Side-chain replacements in a nanobody designed against a Nostoc putative transcriptional regulator

The target is a putative transcriptional regulator from Nostoc, or possibly one domain of it. The site addressed by the nanobody (VHH) is a largely hydrophobic surface formed by helices and their adjoining loops. All structures and outcomes described here are computational predictions that have not been tested experimentally.

Target sequence: MESEFQCAKQVIALRKASGLNQRDFAKLVGIKQPQLARIESGKQVAKIETLAKLARSAGYDVEIRFVAPKGKRSHKVEPLRISAKELV

Starting nanobody sequence: QVQLVESGGGLVQAGGSLRLSCAASGAFSSLSILTWFRQAPGKEREFVAAVVLGGGNTTYLPSVKGRFTISRDNAKNTVYLQMSSLKPEDTAVYYCGGVARLSRGSPEFKAYWGQGTQVTVSS

Folding the sequences together gives this model.
Amino acid sequence: MESEFQCAKQVIALRKASGLNQRDFAKLVGIKQPQLARIESGKQVAKIETLAKLARSAGYDVEIRFVAPKGKRSHKVEPLRISAKELV
Amino acid sequence: QVQLVESGGGLVQAGGSLRLSCAASGAFSSLSILTWFRQAPGKEREFVAAVVLGGGNTTYLPSVKGRFTISRDNAKNTVYLQMSSLKPEDTAVYYCGGVARLSRGSPEFKAYWGQGTQVTVSS
């Protein structure tokens, strides 16, 4: 399942559960309303900074993990992890 | 699960002040957004103020900005709405709402609502 559709579903679910329209939710999160509308419609993949703002509004931190490709022996590579706190 | 209880409503003269409280019981730490709405008789429910509990970002209905302030006391699991310079048009039942993720890792959220507290502003 594509990541932009999964993000859009979670953003819509959070906003609707909060009872906020797009305008007020965008202000609360700290993004522009047209940007929120494109993210919710699946027309735009959120930038990492925007994803971090949305995730924090949902009660999450964002962690980015780099892993070895599937089917390749990964005997000496540790996953790389980057916290969303460092991206905002 | 979370229970939300509003208090602090009452009758006040125009120009006066009230502080509403929204006390949360249960898993307060699971709440991500807390909102205040109000509803006057015969009107649709209206957004008033919200806060992101993890980050502290706030936003307000334009007509109350500068008059109302949302704040919180994490030690008491309580969010406040400080209302000042009250006007008769602020008369409404005020509701506290909270949003929590259904379970850790779930893409779904649950909304919790209080029963409301009446605010009446006389001219």

Numbering is sequential along each chain and follows no antibody scheme. Residues belong to the nanobody unless marked as the target's. In the starting model, I33 of CDR1 lies among target L14, S18, L28 and S57, while CDR2 gathers around target L28. CDR3 covers target Q10, A13, L14, A17 and Y60, and framework residues F37 and F47 meet the target loop at G19 and L20. Each mutant is made from, and compared with, the best design so far, called the parent sequence.

The I33R mutant is predicted to bind far less tightly than the parent sequence. The isoleucine sits between target L14 and L28, and with arginine in its place the nanobody cannot be positioned reliably. A long, charged side chain is probably hard to accommodate between these leucines. I33 is retained.

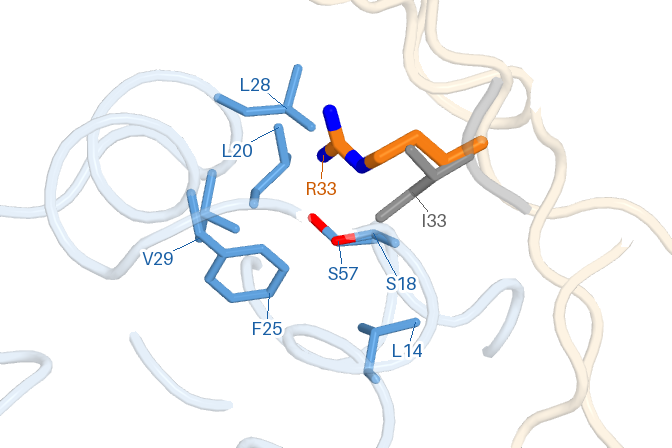
I33R is laid onto the parent pose near target L14, S18, L28 and S57, with the old side chain gray, the new one orange and target residues blue. Here and below, any dashes link polar atoms that lie close in one sampled model; the text goes by what most predictions agree on, which may be fewer bonds.

The next mutant modeled is P107L, in CDR3, and it appears to enhance binding. Proline touches only target Q10, whereas leucine keeps that contact and also reaches target Y60. The gain plausibly comes from laying a longer nonpolar side chain against the tyrosine. P107L enters the parent sequence.

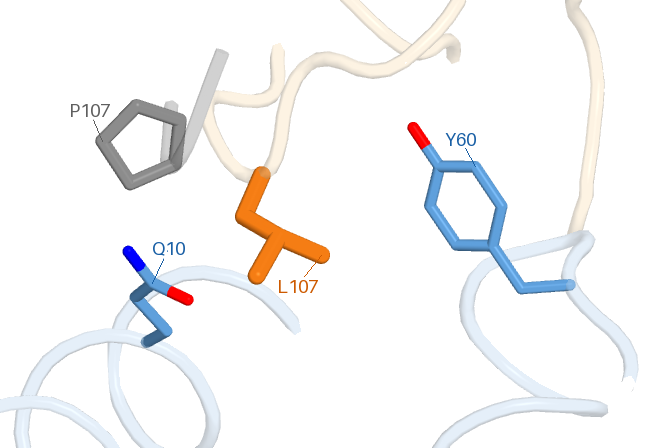
P107L is shown with target Q10 and Y60.

With F109K, the predicted grip on the target loosens greatly. The CDR3 phenylalanine rests on target A13, L14 and A58, and the lysine mutant yields no dependable model of the complex. These nonpolar side chains offer nothing to offset a buried charge, which likely compounds the loss of the ring. F109 stays.

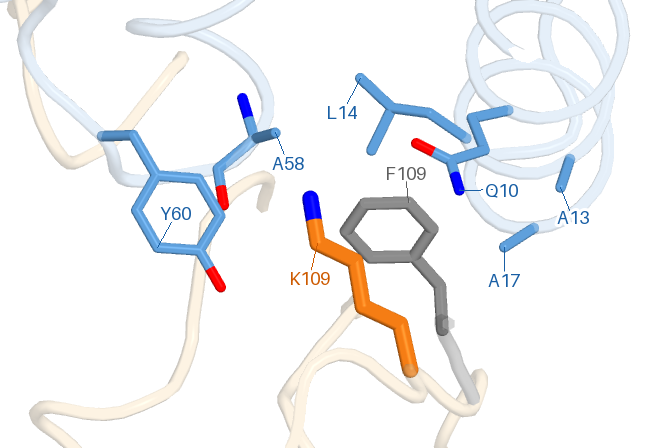
F109K is laid onto the parent pose beside target A13, L14 and A58.

The mutant combining T35S in CDR1 with A50I in CDR2 looks like a large step backward in the prediction. In the parent sequence, T35 grazes target S18 and A50 lies against target L28; the mutant's placement is uncertain. Isoleucine may crowd the leucine, or the threonine methyl may matter to local packing. Neither replacement is kept.

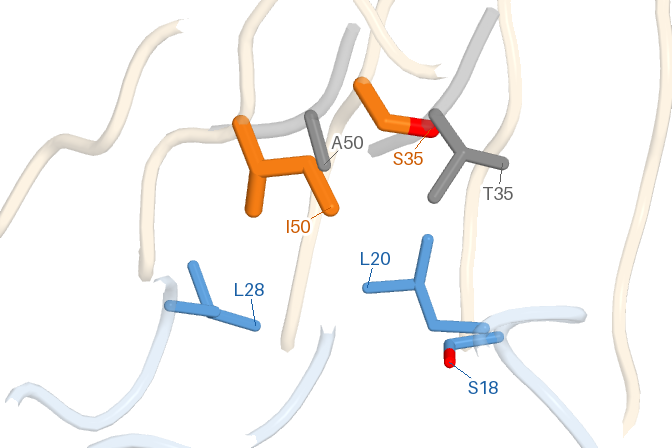
T35S and A50I are shown with target S18, L20 and L28.

The CDR3 pair V99I and L107T is computed to underperform the parent sequence by a wide margin. I99 touches target A17 and S18 as valine does, but T107 keeps only target Q10 and gives up target Y60. Elsewhere, T59 loses target K27. The result fits a useful role for leucine against the tyrosine, although the added bulk at position 99 could also contribute. Both are discarded.

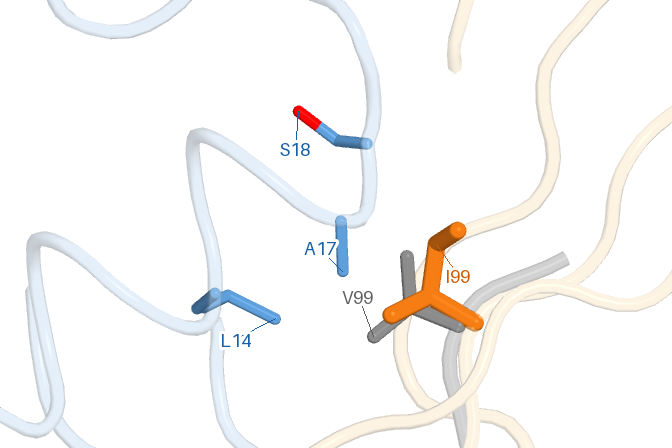
V99I is shown with target L14, A17 and S18.

The mutant carrying S32D in CDR1 and N57F in CDR2 is expected to form a much weaker complex. S32 normally hydrogen bonds to the backbone of target S57, and N57 to that of target L28. No trustworthy arrangement emerges for the mutant. Neither new side chain can ordinarily donate a hydrogen bond, so either may forfeit a backbone anchor. The parent sequence stands.

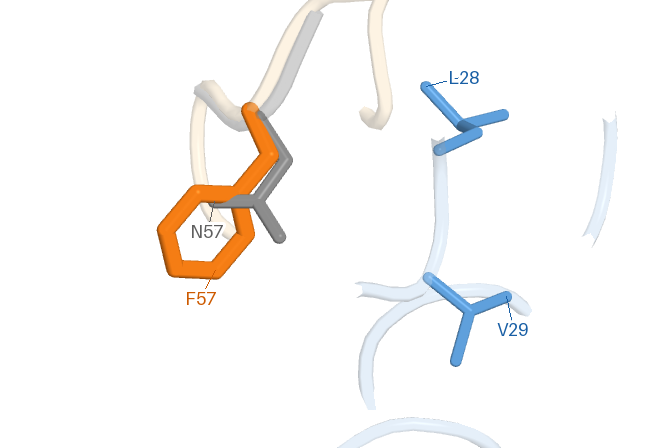
N57F is laid onto the parent pose near target L28 and V29.

Modeled together, the CDR2 replacements V51L and T58V appear to leave binding about the same. Both positions only brush target L28, before and after. Their marginal involvement probably explains why modest changes are tolerated, and the pair is not adopted.

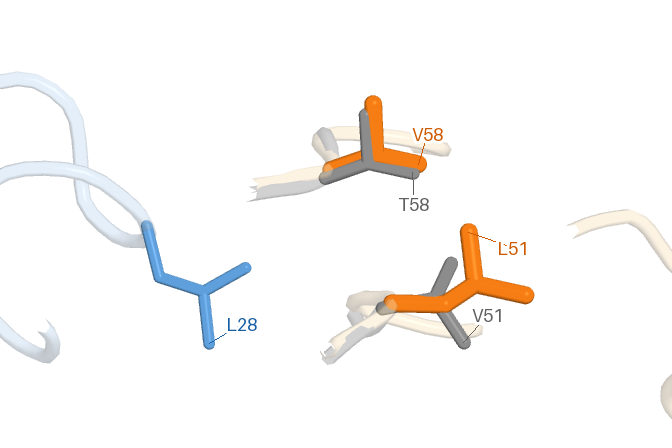
V51L and T58V are shown with target L28.

With I33L and S106T, the computed hold on the target weakens. L33 still meets target L14 and S57 but loses target S18 and L28. In CDR3, the backbone hydrogen bond from position 106 to target Y60 disappears. Leucine's different branching may fit the site less well despite its similar hydrophobicity, but either replacement could be responsible. Both are dropped.

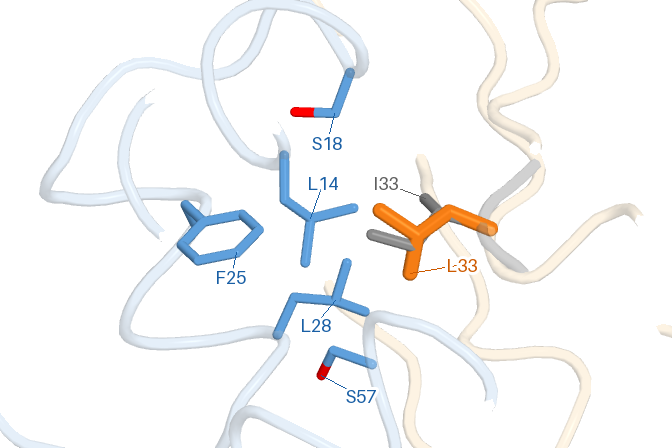
I33L is shown with target L14, S18, L28 and S57.

The T35V and N57L mutant looks, in the model, like a major setback. It finds no well-defined position on the target, so its contacts cannot be read. Leucine cannot reproduce the asparagine's hydrogen bond to the backbone of target L28, and valine removes a hydroxyl near target S18. Either loss of polarity might matter, and neither replacement is carried forward.

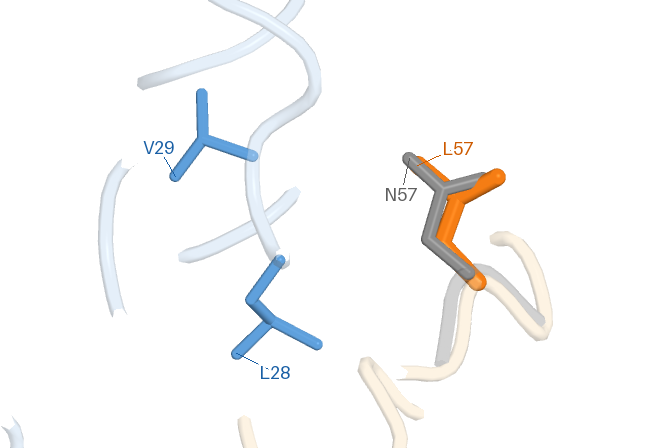
N57L is laid onto the parent pose beside target L28 and V29.

T35G alone is predicted to fall far short of the parent sequence. No reliable complex is obtained, which the threonine's faint contact with target S18 does not explain. T35 may instead support the nanobody's own binding surface, an inference compatible with the earlier mutants containing serine and valine. Threonine is retained.

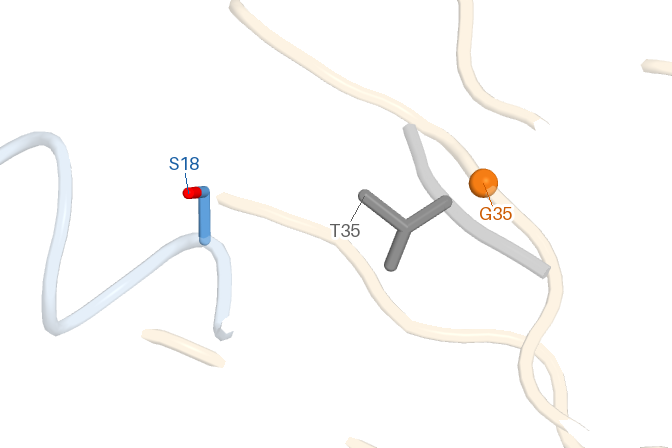
T35G is laid onto the parent pose near target S18.

The mutant with S106T and F109W is predicted to bind less tightly than the parent sequence. Tryptophan keeps the contacts with target A13, L14 and A58, while T106 merely skims target Y60 without the backbone hydrogen bond. I33 loses target S57, A111 loses target A17, and the S32 hydrogen bond moves from the backbone of target S57 to that of target A58. The larger ring may shift the interface, although S106T, present in an earlier unfavorable mutant, is also suspect. Neither is kept.

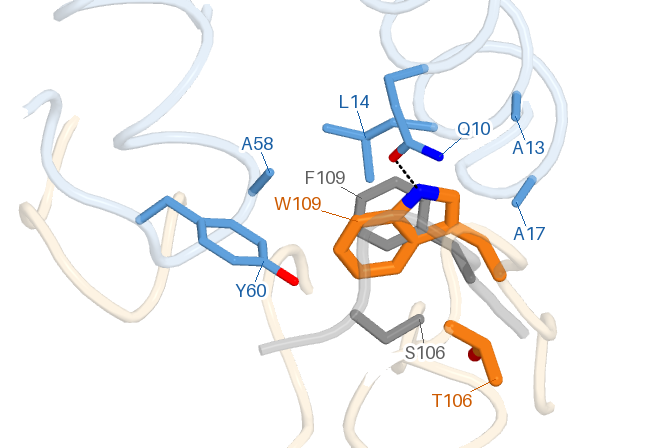
F109W and S106T are shown with target A13, L14, A58 and Y60.

When V52S in CDR2 is modeled with F109M, binding appears severely impaired. V52 touches target L28, R56 and S57, whereas serine reaches only the leucine. Methionine retains target L14 but not target A13 or A58. New contacts, from A50 to target L20 and N57 to target L28, apparently fail to make up for the thinner nonpolar packing. The pair is set aside.

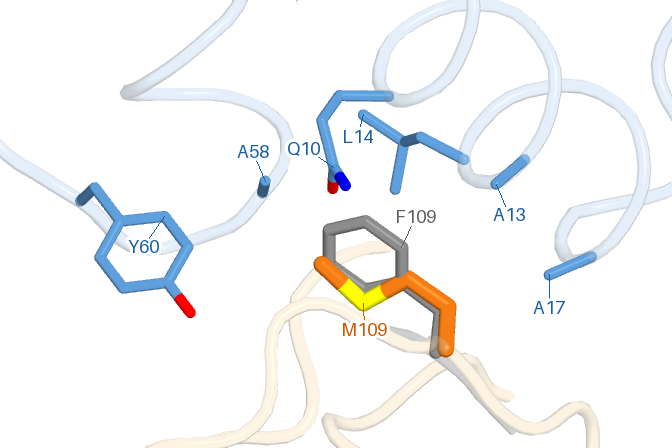
F109M is shown with target A13, L14 and A58.

With V52I and G54A, both in CDR2, the predicted grip tightens. I52 stays against target L28 and S57 and gives up target R56, which A54 now packs against where glycine hardly reached it. R101 in CDR3 also gains a hydrogen bond to the backbone of target A58. Small additions of nonpolar volume may improve the fit, though neither can be credited separately. Both join the parent sequence.

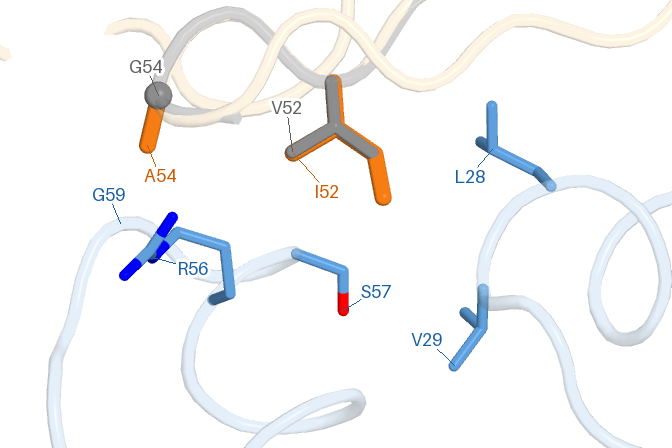
V52I and G54A are shown with target L28, R56 and S57.

The mutant pairing G55R in CDR2 with A111K in CDR3 looks like a step backward in predicted binding. Glycine scarcely meets target R56, whereas arginine lies against target K53 and R56 and hydrogen bonds to target S57 and the backbone of target V29. K111 keeps the alanine's contact with target A17. However, I33 loses target S57, A54 loses target R56, and R101 loses its bond to target A58. The new contacts may displace better ones, and extra positive charge near basic target residues may be costly. Both replacements are rejected.

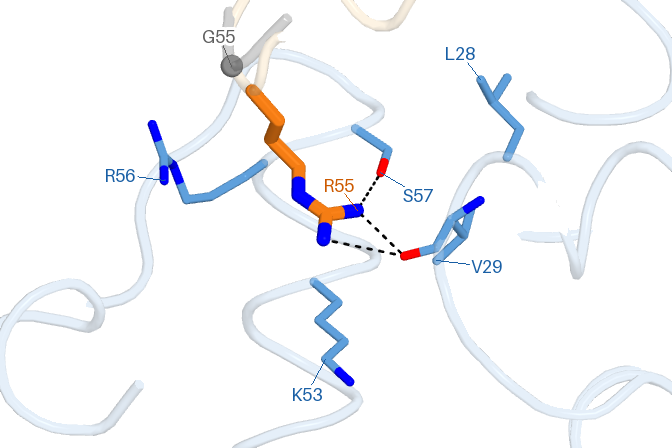
G55R is shown with target V29, K53, R56 and S57.

The CDR3 pair L102I and A111S is computed to roughly match the parent sequence. Position 102 makes no lasting target contact with either side chain. At position 111, packing against target A17 gives way to a hydrogen bond with its backbone, seemingly an even exchange. The parent sequence is unchanged.

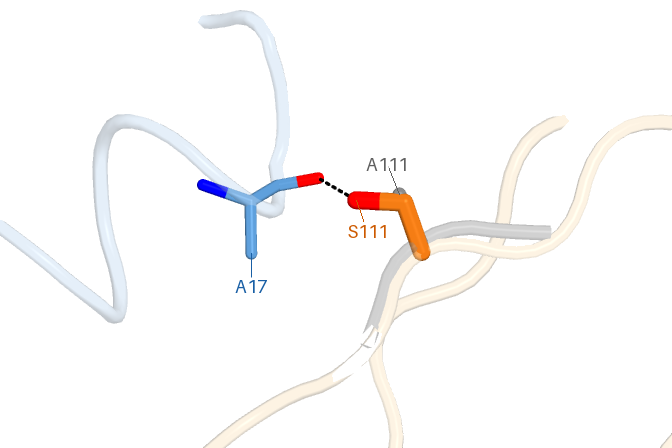
A111S, from the paired mutant, is shown with target A17.

The single mutant A111S is expected to bind about as tightly as the parent sequence. The same hydrogen bond to target A17 replaces the alanine's packing, and may only repay the cost of removing water from the hydroxyl. This suggests that L102I is also close to neutral. A111 remains.

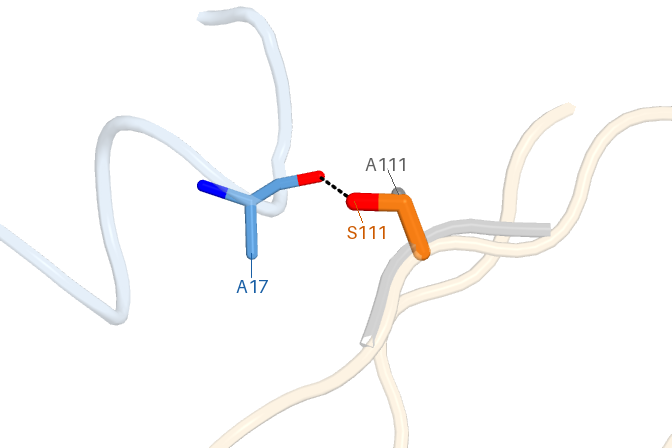
A111S alone is shown with target A17.

Modeling T59R, in CDR2, indicates greatly impaired binding. Threonine lies against target K27 and L28, while the arginine mutant cannot be placed with confidence. Excess length and repulsion from the lysine are both plausible causes. T59 is kept.

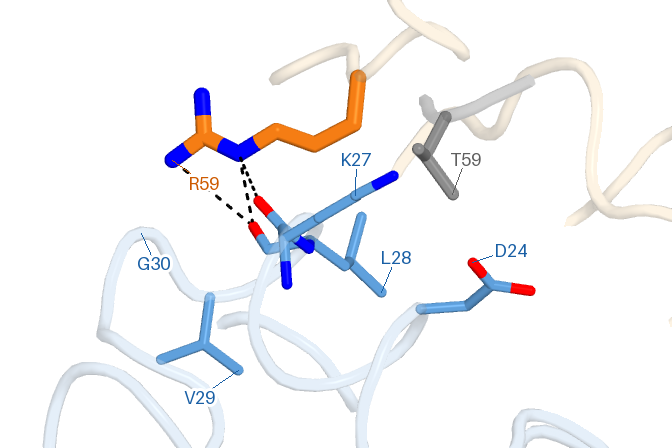
T59R is shown with target D24, K27 and L28.

With I52Q, the modeled grip loosens sharply. Glutamine preserves the contacts with target L28 and S57 and adds a hydrogen bond to the serine, while A50 gains target L20. However, I33 loses target S57, and the backbone of G105 loses its hydrogen bond to target Y60. A polar group beside target L28 is probably unfavorable, as the V52S-containing mutant also suggests. I52 is retained.

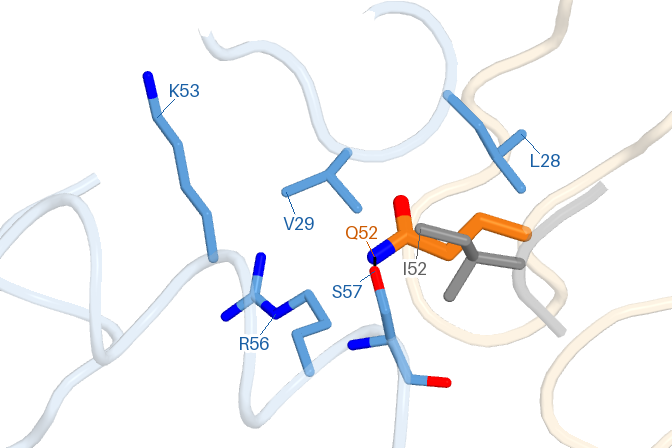
I52Q is shown with target L28, R56 and S57.

The best design overall carries V52I, G54A and P107L. It is predicted to bind far better than the starting nanobody, with moderate confidence in the modeled interface.

Final nanobody sequence: QVQLVESGGGLVQAGGSLRLSCAASGAFSSLSILTWFRQAPGKEREFVAAVILAGGNTTYLPSVKGRFTISRDNAKNTVYLQMSSLKPEDTAVYYCGGVARLSRGSLEFKAYWGQGTQVTVSS

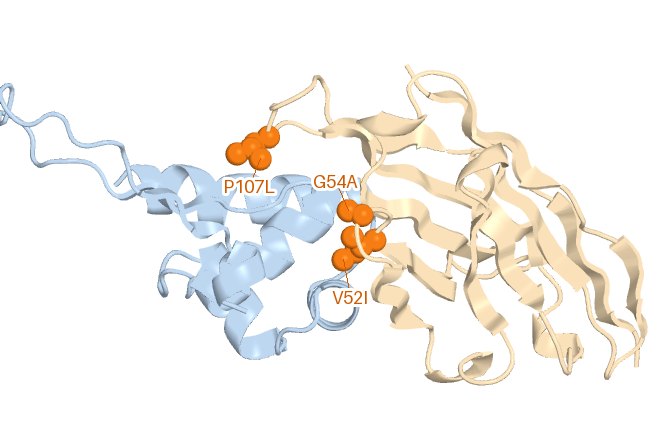
The final complex is shown with the target pale blue, the nanobody pale orange and the side chains of V52I, G54A and P107L as orange spheres.

For this target, the predictions favor closely fitted nonpolar side chains: isoleucine at position 33 between target L14 and L28, phenylalanine at 109 over target A13, L14 and A58, and leucine at 107 reaching target Y60. Isoleucine at 52 and alanine at 54 are favored as a pair along target L28, R56 and S57. Around this core, the best model keeps hydrogen bonds from S32, N57 and R101 to the target backbone, and from the backbone of G105 and S106 to target Y60, although none is tested in isolation. Threonine is the preferred residue among those tried at 35 and 59, while positions 51, 58, 102 and 111 tolerate conservative changes.

The predictions argue against long, positively charged side chains at 33, 59 and 109, polar ones at 52, and glycine at 35. Paired replacements also counsel caution with extra bulk at 50 and nonpolar residues at 57. An added hydrogen bond does not by itself improve predicted binding, and is best avoided where it disturbs the nonpolar packing.